The starting design is a 121-residue nanobody that sits against a helical surface and the adjoining loops of its target, a bacterial DNA-binding transcriptional regulator of the ArsR family. The structures here are computed, and every effect on binding comes from calculation rather than experiment.

Target: MDDALRAVADPTRRAIMELVRDGERSAGELARNFPGISRPAVSQHLRVLADAGLVDVRRDGNRRLYALRPEGLDDAAGFIERMWSAQLRRLKEAVENE

Starting nanobody: QVQLVESGGGLVQAGGSLRLSCAASGYTSNLQIMGWFRQAPGKEREGVAAMLLRSGIALYADSVKGRFTISRDKGKNTVYLQMDSLKPEDTATYYCAAIERSRYKLEYSHWGQGTQVTVSS

Predicted structure:
């Protein structure tokens, strides 16, 4: 959970995740289409995402293709859902005491 | 077919501001990214800013971070480039460009005609 939360805190990594959700992408593809990010920087972001379990890697000849691994967010999603449920309960109690 | 139309270019003194607009029309429901590129005479075209249209996430070239802001008008496929603290080095033709969603490729396939920005010292 902590690795996944740290990984998604960076807006560049969130953009990468959105793009690899729709289809497999190579690091070169991603670097060519984002201003202000070099090919080595994209590769490092992808390593962080892969280490956090947020992307899968597949070899395609001489290159690597990355795709979103949605299961990597299951623990963080569960935590957020539990927090929102608690907050909704407190809001309901506040409204009822007025 | 997608058409991109830029506006808002002009002549401005160094330190000044301009706001560029890019309106997308036609079959725009499949657009994923809209962005801004620029090309000065004798130089290669370079990316300036891009926005993922679903999430609103924006990315910037290092040379413009903190000075330029890309934004959008929700419900209209229009993006803006607010350019503040302009420098003579920002003088270029600015192009709007767009990427369509695709499982197979990620590339800018639609381009505007460009709008001139000139920053005088």
């Amino acid at each position: 959970m902590d690795d996944a939360l740290r990984a998604v805190a960076d807006p560049t990594r969130r953009a990468i995740m959105e793009l690899v959700r729709d289809g497999e992408r190579s690091a070169g593809e991603l670097a060519r289409n984002f201003p202000g990010i070099s090919r080595p920087a994209v590769s490092q972001h992808l390593r962080v995402l892969a280490d956090a379990g947020l992307v899968d890697v597949r070899r395609d000849g001489n290159r690597r293709l990355y795709a979103l691994r949605p299961e990597g967010l299951d623990d963080a999603a569960g935590f957020i859902e539990r927090m929102w449920s608690a907050q909704l309960r407190r809001l309901k109690e506040a409204v009822e005491n007025e | 077919q997608v058409q991109l139309v830029e506006s808002g270019g002009g002549l401005v003194q160094a330190g000044g501001s301009l706001r560029l607009s890019c309106a997308a029309s036609g079959y725009t429901s499949n657009l994923q990214i809209m962005g801004w590129f620029r090309q000065a005479p004798g130089k290669e075209r370079e990316g300036v800013a891009a926005m993922l249209l679903r999430s609103g996430i924006a990315l910037y070239a290092d040379s413009v971070k903190g000075r330029f802001t890309i934004s959008r008008d929700k419900g209209k496929n229009t993006v803006y480039l607010q350019m503040d603290s302009l420098k003579p080095e920002d003088t270029a033709t600015y192009y709007c460009a767009a990427i369509e969603r695709s499982r197979y490729k990620l590339e800018y396939s639609h381009w505007g005609q460009g709008t001139q920005v000139t920053v005088s010292s």

Numbering runs sequentially along each chain, and every substitution is in the nanobody. In CDR2, Leu52, Ile57 and Leu59 cover a largely nonpolar target patch that includes Pro11, Ala15, Leu19, Phe34 and Pro35, while Arg54 and Ser55 engage target Glu18. CDR1 reaches target Leu19 and Asp22, and CDR3 lies along the target from Arg25 to Asn33. This is the first working design.

In round 1, phenylalanine in place of Ile33 is expected to weaken binding greatly. The CDR1 isoleucine rests against target Leu19, whereas the variant cannot be placed reliably on the target. The ring may be too bulky for this space.

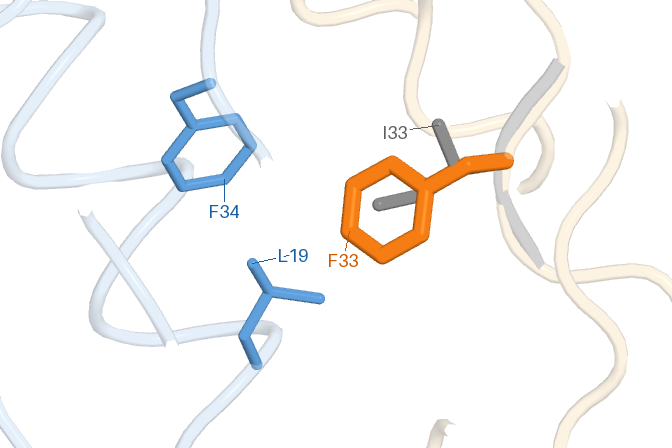
Phenylalanine in place of Ile33 near target Leu19 and Phe34, overlaid on the earlier pose, with the old side chain gray, the new one orange and target residues blue. These views use one predicted model apiece and draw its polar contacts as dashes; the description keeps to bonds found in a majority of the models.

Round 2, with lysine in place of Arg54 and phenylalanine in place of Tyr108, gives a much weaker predicted binder. Arg54 forms a salt bridge with target Glu18, and Tyr108 hydrogen-bonds to the backbone of target Asn33. Lysine keeps the charge, but phenylalanine lacks a hydrogen-bonding group. With no dependable model of the complex, their effects cannot be separated.

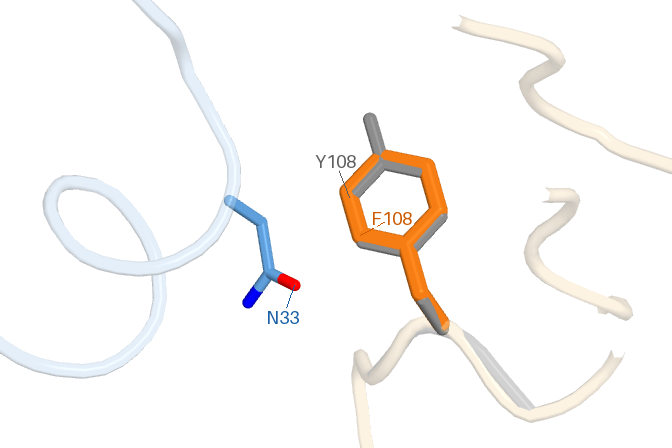
Phenylalanine in place of Tyr108 near target Asn33, overlaid on the earlier pose.

In round 3, phenylalanine in place of Ile33, methionine in place of Leu52 and tyrosine in place of Leu106 seem to hurt modelled binding badly. All the original side chains touch target Leu19, so crowding there could explain why the variant finds no clear position. Phe33 already has a similar effect alone, so little is learned about the others.

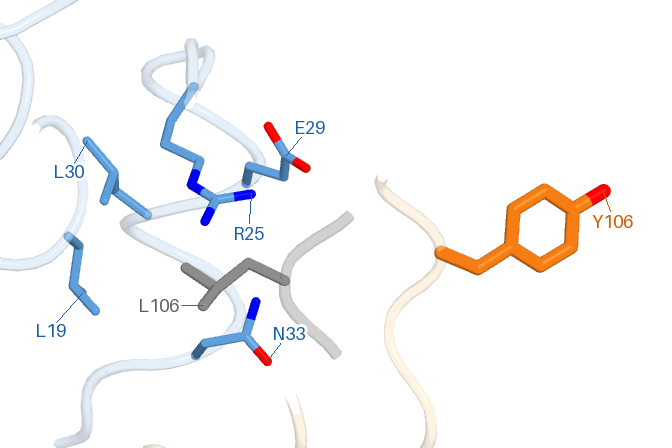
Tyrosine in place of Leu106 near target Leu19, Glu29, Leu30 and Asn33, overlaid on the earlier pose.

Round 4 puts isoleucine in place of Ser55, and predicted binding is sharply diminished. Serine hydrogen-bonds to target Glu18. Isoleucine cannot, and would put a larger nonpolar group beside the carboxylate, which may be why the docking becomes uncertain.

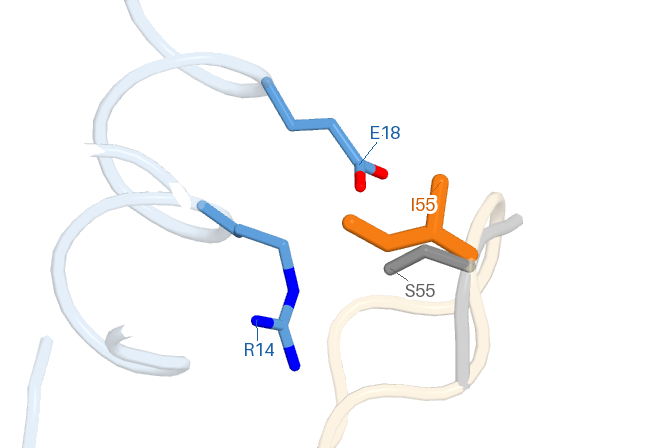
Isoleucine in place of Ser55 near target Arg14 and Glu18, overlaid on the earlier pose.

In round 5, owing to leucine in place of Ile57 and lysine in place of Arg103, the modelled complex weakens. Leu57 still meets target Arg14 and Ala15 but loses Pro11. Either residue at 103 only grazes the target loop from Asp22 to Arg25, so the altered branching at 57 is the likelier, though unproven, cause.

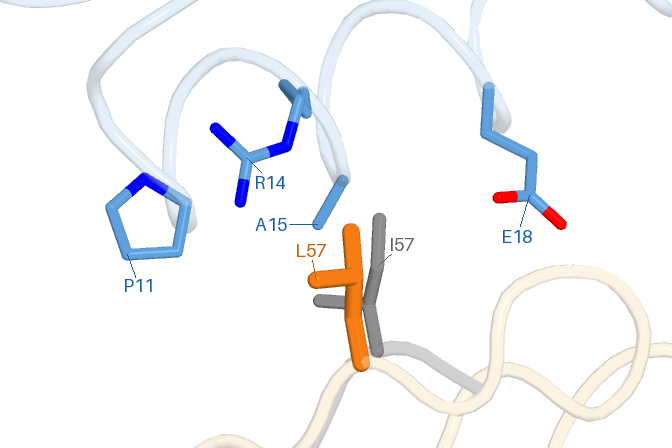
Leucine in place of Ile57 near target Pro11, Arg14, Ala15 and Glu18.

Round 6, histidine in place of Tyr108, is a large predicted regression from the working design. Tyrosine both lies against target Asn33 and bonds to its backbone. The shorter histidine may be unable to do both, and no credible pose emerges.

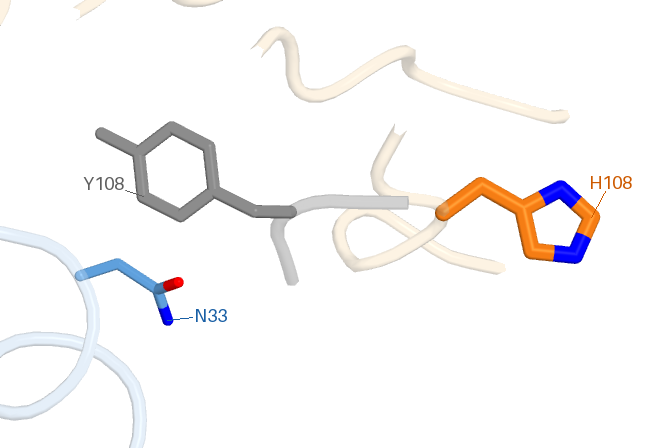
Histidine in place of Tyr108 near target Asn33, overlaid on the earlier pose.

In round 7, proline in place of Ala50, tryptophan in place of Ser102 and leucine in place of Tyr108 are expected to weaken binding severely. The original residues contact target Pro35, Arg25 and Asn33, respectively, while the variant's placement is unresolved. A constrained backbone at 50, bulk at 102 or the lost hydroxyl at 108 could each contribute.

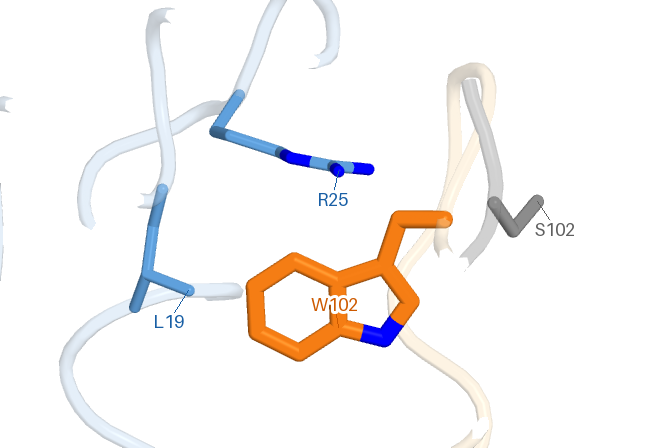
Tryptophan in place of Ser102 near target Leu19 and Arg25, overlaid on the earlier pose.

Round 8, with asparagine in place of Leu59 and glutamine in place of Ile99, gives a stronger predicted binder. Asn59 stays against target Phe34 and hydrogen-bonds to the backbone of Pro35. Gln99 exchanges simple packing for a hydrogen bond with target Asn33. Both amides plausibly suit the polar groups along this edge, though neither is tested alone. Elsewhere, nanobody Ala50 gains contact with target Phe34, and nanobody Gln32 lets go of target Leu19 and Asp22. This variant becomes the working design.

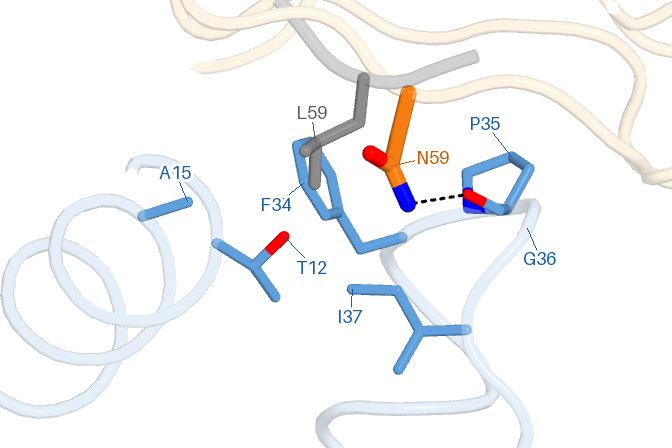
Asparagine in place of Leu59 near target Phe34, Pro35 and Gly36.

In round 9, arginine in place of Gln32, lysine in place of Ser55 and serine in place of Arg103 seem to hurt modelled binding considerably. Gln32 and Arg103 only skim the target, but Ser55 bonds to target Glu18. Lysine complements that charge yet may be too long for the site, although the variant's pose is too uncertain to tell.

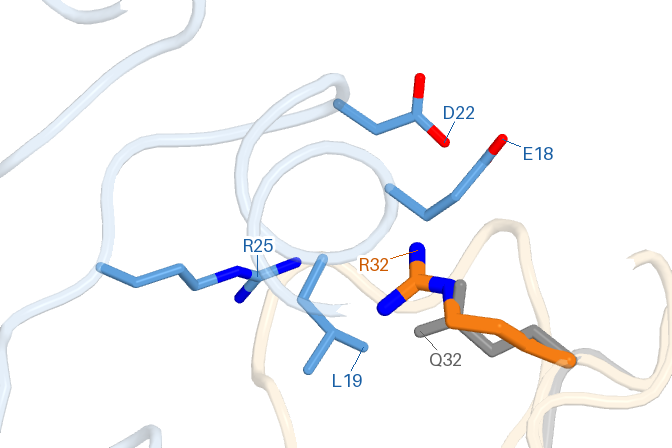
Arginine in place of Gln32 near target Glu18, Leu19, Asp22 and Arg25.

Round 10 puts threonine in place of Ile57, histidine in place of Arg101 and tryptophan in place of Leu106, and predicted binding is greatly diminished. No trustworthy pose remains. Threonine offers target Arg14 and Ala15 less nonpolar surface, mostly neutral histidine is a poor substitute in the salt bridge to target Asp22, and tryptophan may overfill the space by target Leu19 and Glu29.

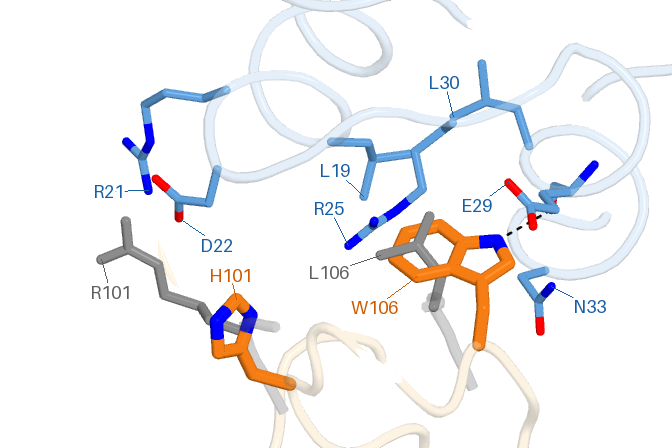
Tryptophan in place of Leu106 and histidine in place of Arg101 near target Leu19, Asp22 and Glu29.

In round 11, owing to alanine in place of Ile33, alanine in place of Arg54 and tryptophan in place of Tyr108, the modelled complex strengthens. Ala33 gives up target Leu19 and only brushes target Asn33. Arg54 has no persistent contact by this stage, so trimming it probably costs little. Trp108 lies against target Asn33 and hydrogen-bonds to the backbone of target Arg32, preserving tyrosine's combination of a ring and a donor. Nanobody Asn59 and Tyr60 also gain bonds to the backbone of target Gly36. The credit cannot be divided, and all three substitutions enter the working design.

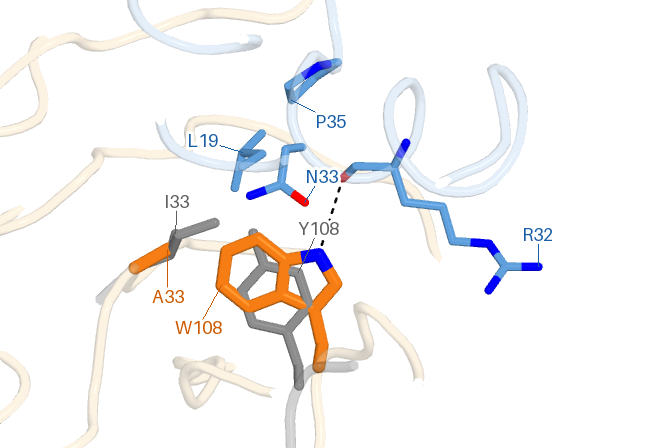
Tryptophan in place of Tyr108 and alanine in place of Ile33 near target Leu19, Arg32 and Asn33.

Round 12, aspartate in place of Ser55 with phenylalanine in place of Leu106, is a steep predicted regression. Aspartate would face the like charge of target Glu18. Phenylalanine would have to fit where leucine nestles among target Leu19, Arg25, Glu29 and Leu30. Either could account for the ill-defined complex.

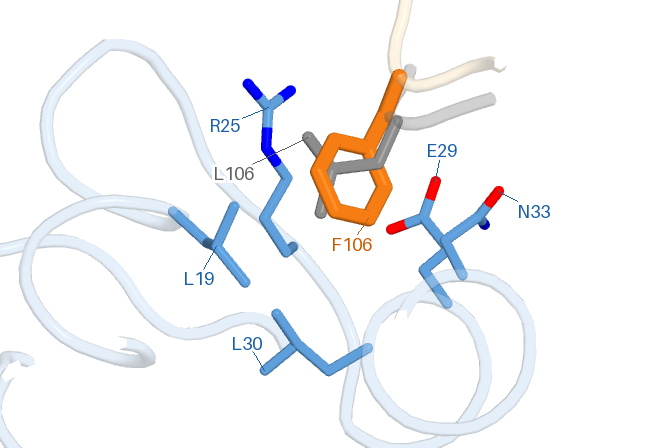
Phenylalanine in place of Leu106 near target Leu19, Arg25, Glu29 and Leu30.

In round 13, tyrosine in place of Ser55, tyrosine in place of Arg101 and glutamate in place of Leu106 are expected to weaken binding greatly. The variant has no reliable placement. It puts a large ring by target Glu18, removes the charge paired with target Asp22, and brings an acid near target Glu29, all plausible liabilities.

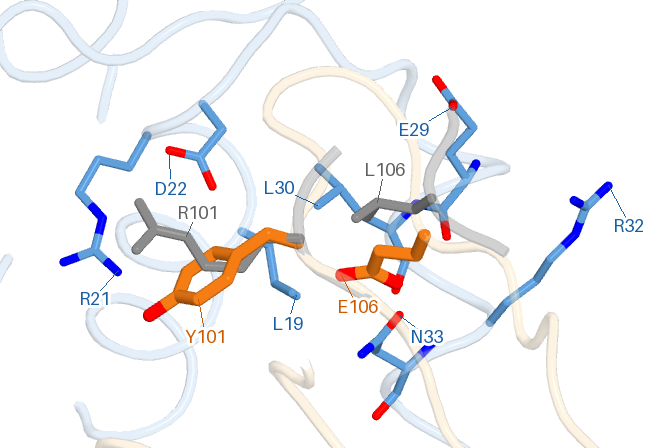
Glutamate in place of Leu106 and tyrosine in place of Arg101 near target Asp22, Glu29 and Leu30, overlaid on the earlier pose.

Round 14, with glycine in place of Ile57, threonine in place of Ser102 and phenylalanine in place of Leu106, gives a far weaker predicted binder. Glycine removes the side chain covering target Pro11, Arg14 and Ala15. The other substitutions add bulk near target Arg25, but the model is too unsettled to show which matters most.

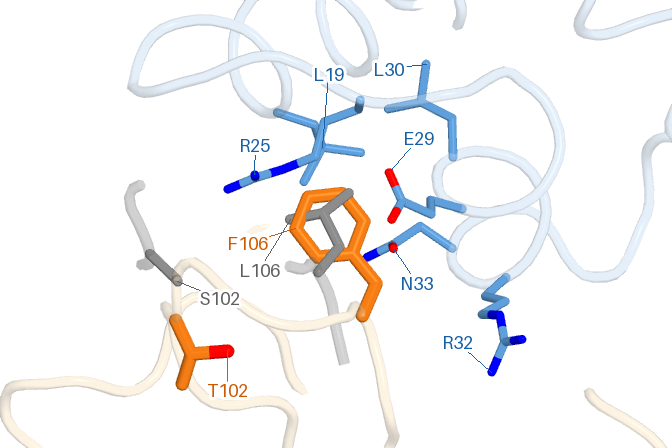
Phenylalanine in place of Leu106 and threonine in place of Ser102 near target Leu19, Arg25 and Glu29.

In round 15, glutamine in place of Arg101 seems to hurt modelled binding. Glutamine still touches target Asp22 and hydrogen-bonds to it, but the salt bridge is gone. That charge pairing appears to outweigh any repulsion between the arginine and nearby target Arg21.

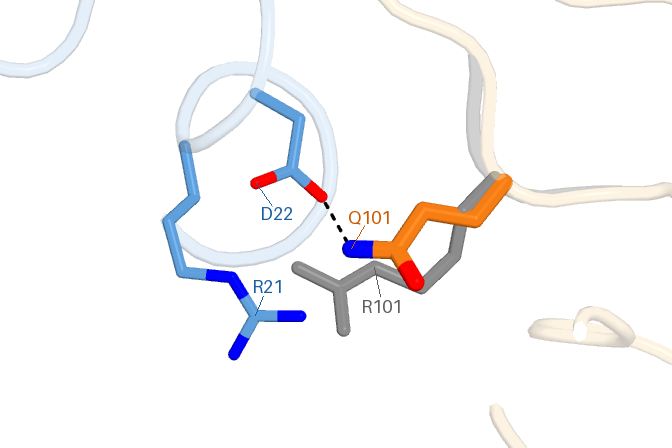
Glutamine in place of Arg101 near target Arg21 and Asp22.

Round 16 puts threonine in place of both Gln99 and Ser102, and predicted binding is heavily diminished, with no convincing pose. Threonine may be too short to reproduce glutamine's bond to target Asn33. At 102, its branch could disturb the backbone hydrogen bond with target Arg25.

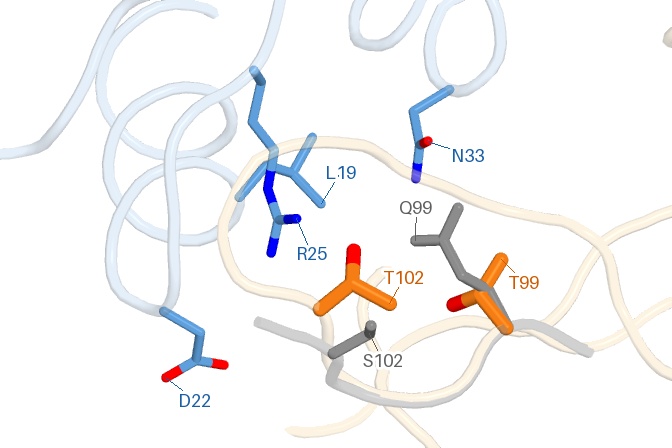
Threonine in place of Ser102 and Gln99 near target Arg25 and Asn33, overlaid on the earlier pose.

In round 17, owing to phenylalanine in place of Asn59, the modelled complex strengthens. Asparagine touches target Phe34, Pro35 and Ile37 and bonds to the Gly36 backbone. The ring keeps Phe34 and Pro35 and reaches target Ala15, while nanobody Ala50 and Leu52 also close onto target Phe34. Fuller burial of this nonpolar patch apparently outweighs the lost hydrogen bonds to target Gly36 and Arg32. Phe59 joins the working design.

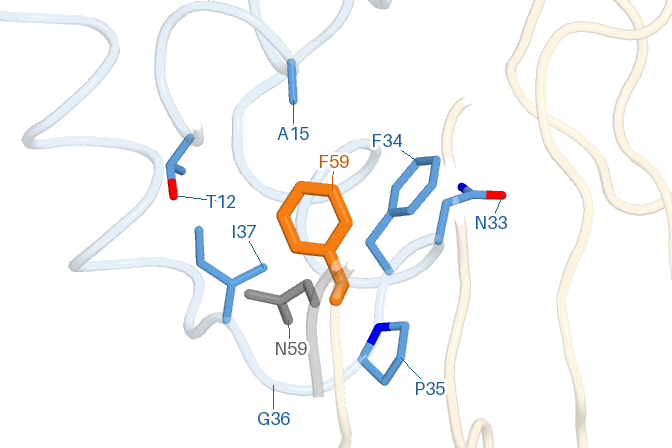
Phenylalanine in place of Asn59 near target Ala15, Phe34, Pro35 and Gly36.

Round 18, leucine in place of Ile57 with alanine in place of Ser102, is a predicted regression. Leu57 keeps target Pro11, Arg14 and Ala15, and Ala102 keeps the backbone bond with target Arg25, so these contacts do not explain the result. The losses lie elsewhere: nanobody Arg101 no longer presses against target Asp22, nor nanobody Leu106 against target Leu30.

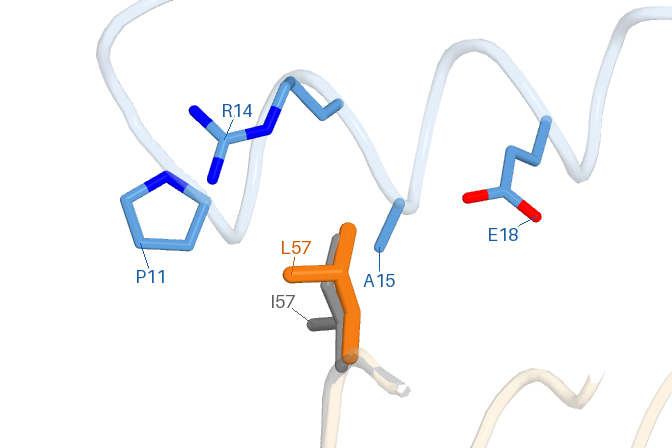
Leucine in place of Ile57 near target Pro11, Arg14, Ala15 and Glu18.

In round 19, proline in place of Phe59 and glutamine in place of Arg101 are expected to weaken binding greatly. Proline retains target Phe34 but loses Ala15 and Pro35, and glutamine again forfeits the salt bridge to target Asp22. Nanobody Gln99 and Trp108 also lose hydrogen bonds to target Asn33. The smaller ring at 59 probably compounds the cost already seen for Gln101.

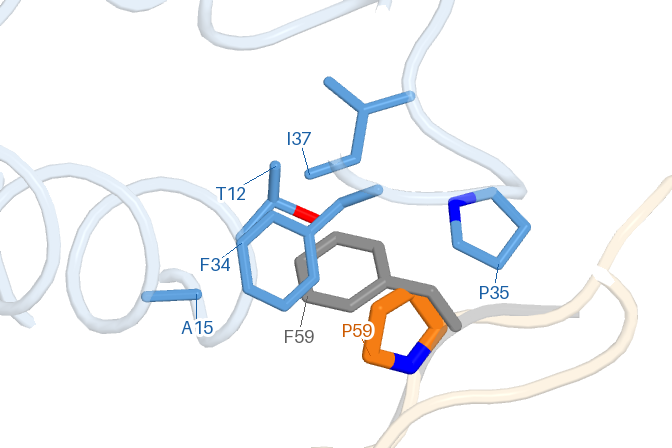
Proline in place of Phe59 near target Ala15, Phe34 and Pro35.

The best design overall is the working design from round 17, carrying Ala33, Ala54, Phe59, Gln99 and Trp108. It is predicted to bind far better than the start, with a confidently modelled interface.

Final nanobody: QVQLVESGGGLVQAGGSLRLSCAASGYTSNLQAMGWFRQAPGKEREGVAAMLLASGIAFYADSVKGRFTISRDKGKNTVYLQMDSLKPEDTATYYCAAQERSRYKLEWSHWGQGTQVTVSS

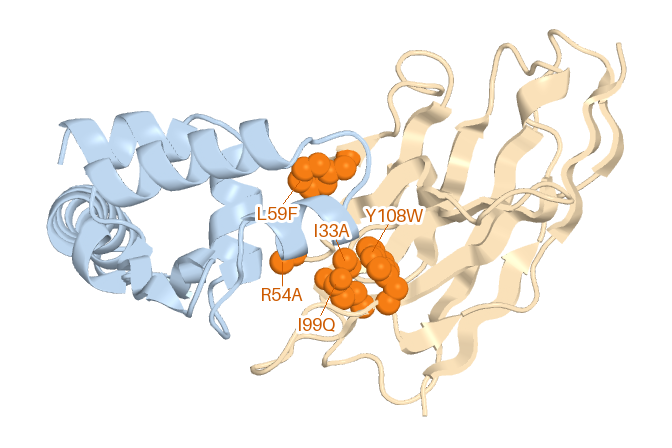
The whole final complex, with the target pale blue, the nanobody pale orange and side chains that differ from the start as orange spheres.

Against this target, the predictions favor nonpolar cover for the patch around target Ala15, Leu19 and Phe34: leucine at nanobody position 52, isoleucine at 57 and phenylalanine at 59, with alanines at 33 and 50 alongside. Around that core they favor specific polar partners. Nanobody Ser55 offers a small hydroxyl to target Glu18, Arg101 a positive charge to target Asp22, and Ser102 a backbone bond to target Arg25. Target Asn33 is served by nanobody Gln99 and by a long aromatic donor at 108, tryptophan in the final design. Nanobody Leu106 supplies aliphatic packing along target Arg25, Glu29, Leu30 and Asn33.

The clearest predicted costs, each seen in isolation, come from phenylalanine at nanobody position 33, isoleucine at 55, glutamine at 101 and histidine at 108. The predictions also discourage replacing Ile57 or Ser102, or putting a ring or an acid at 106, though those substitutions appear only in combination with others.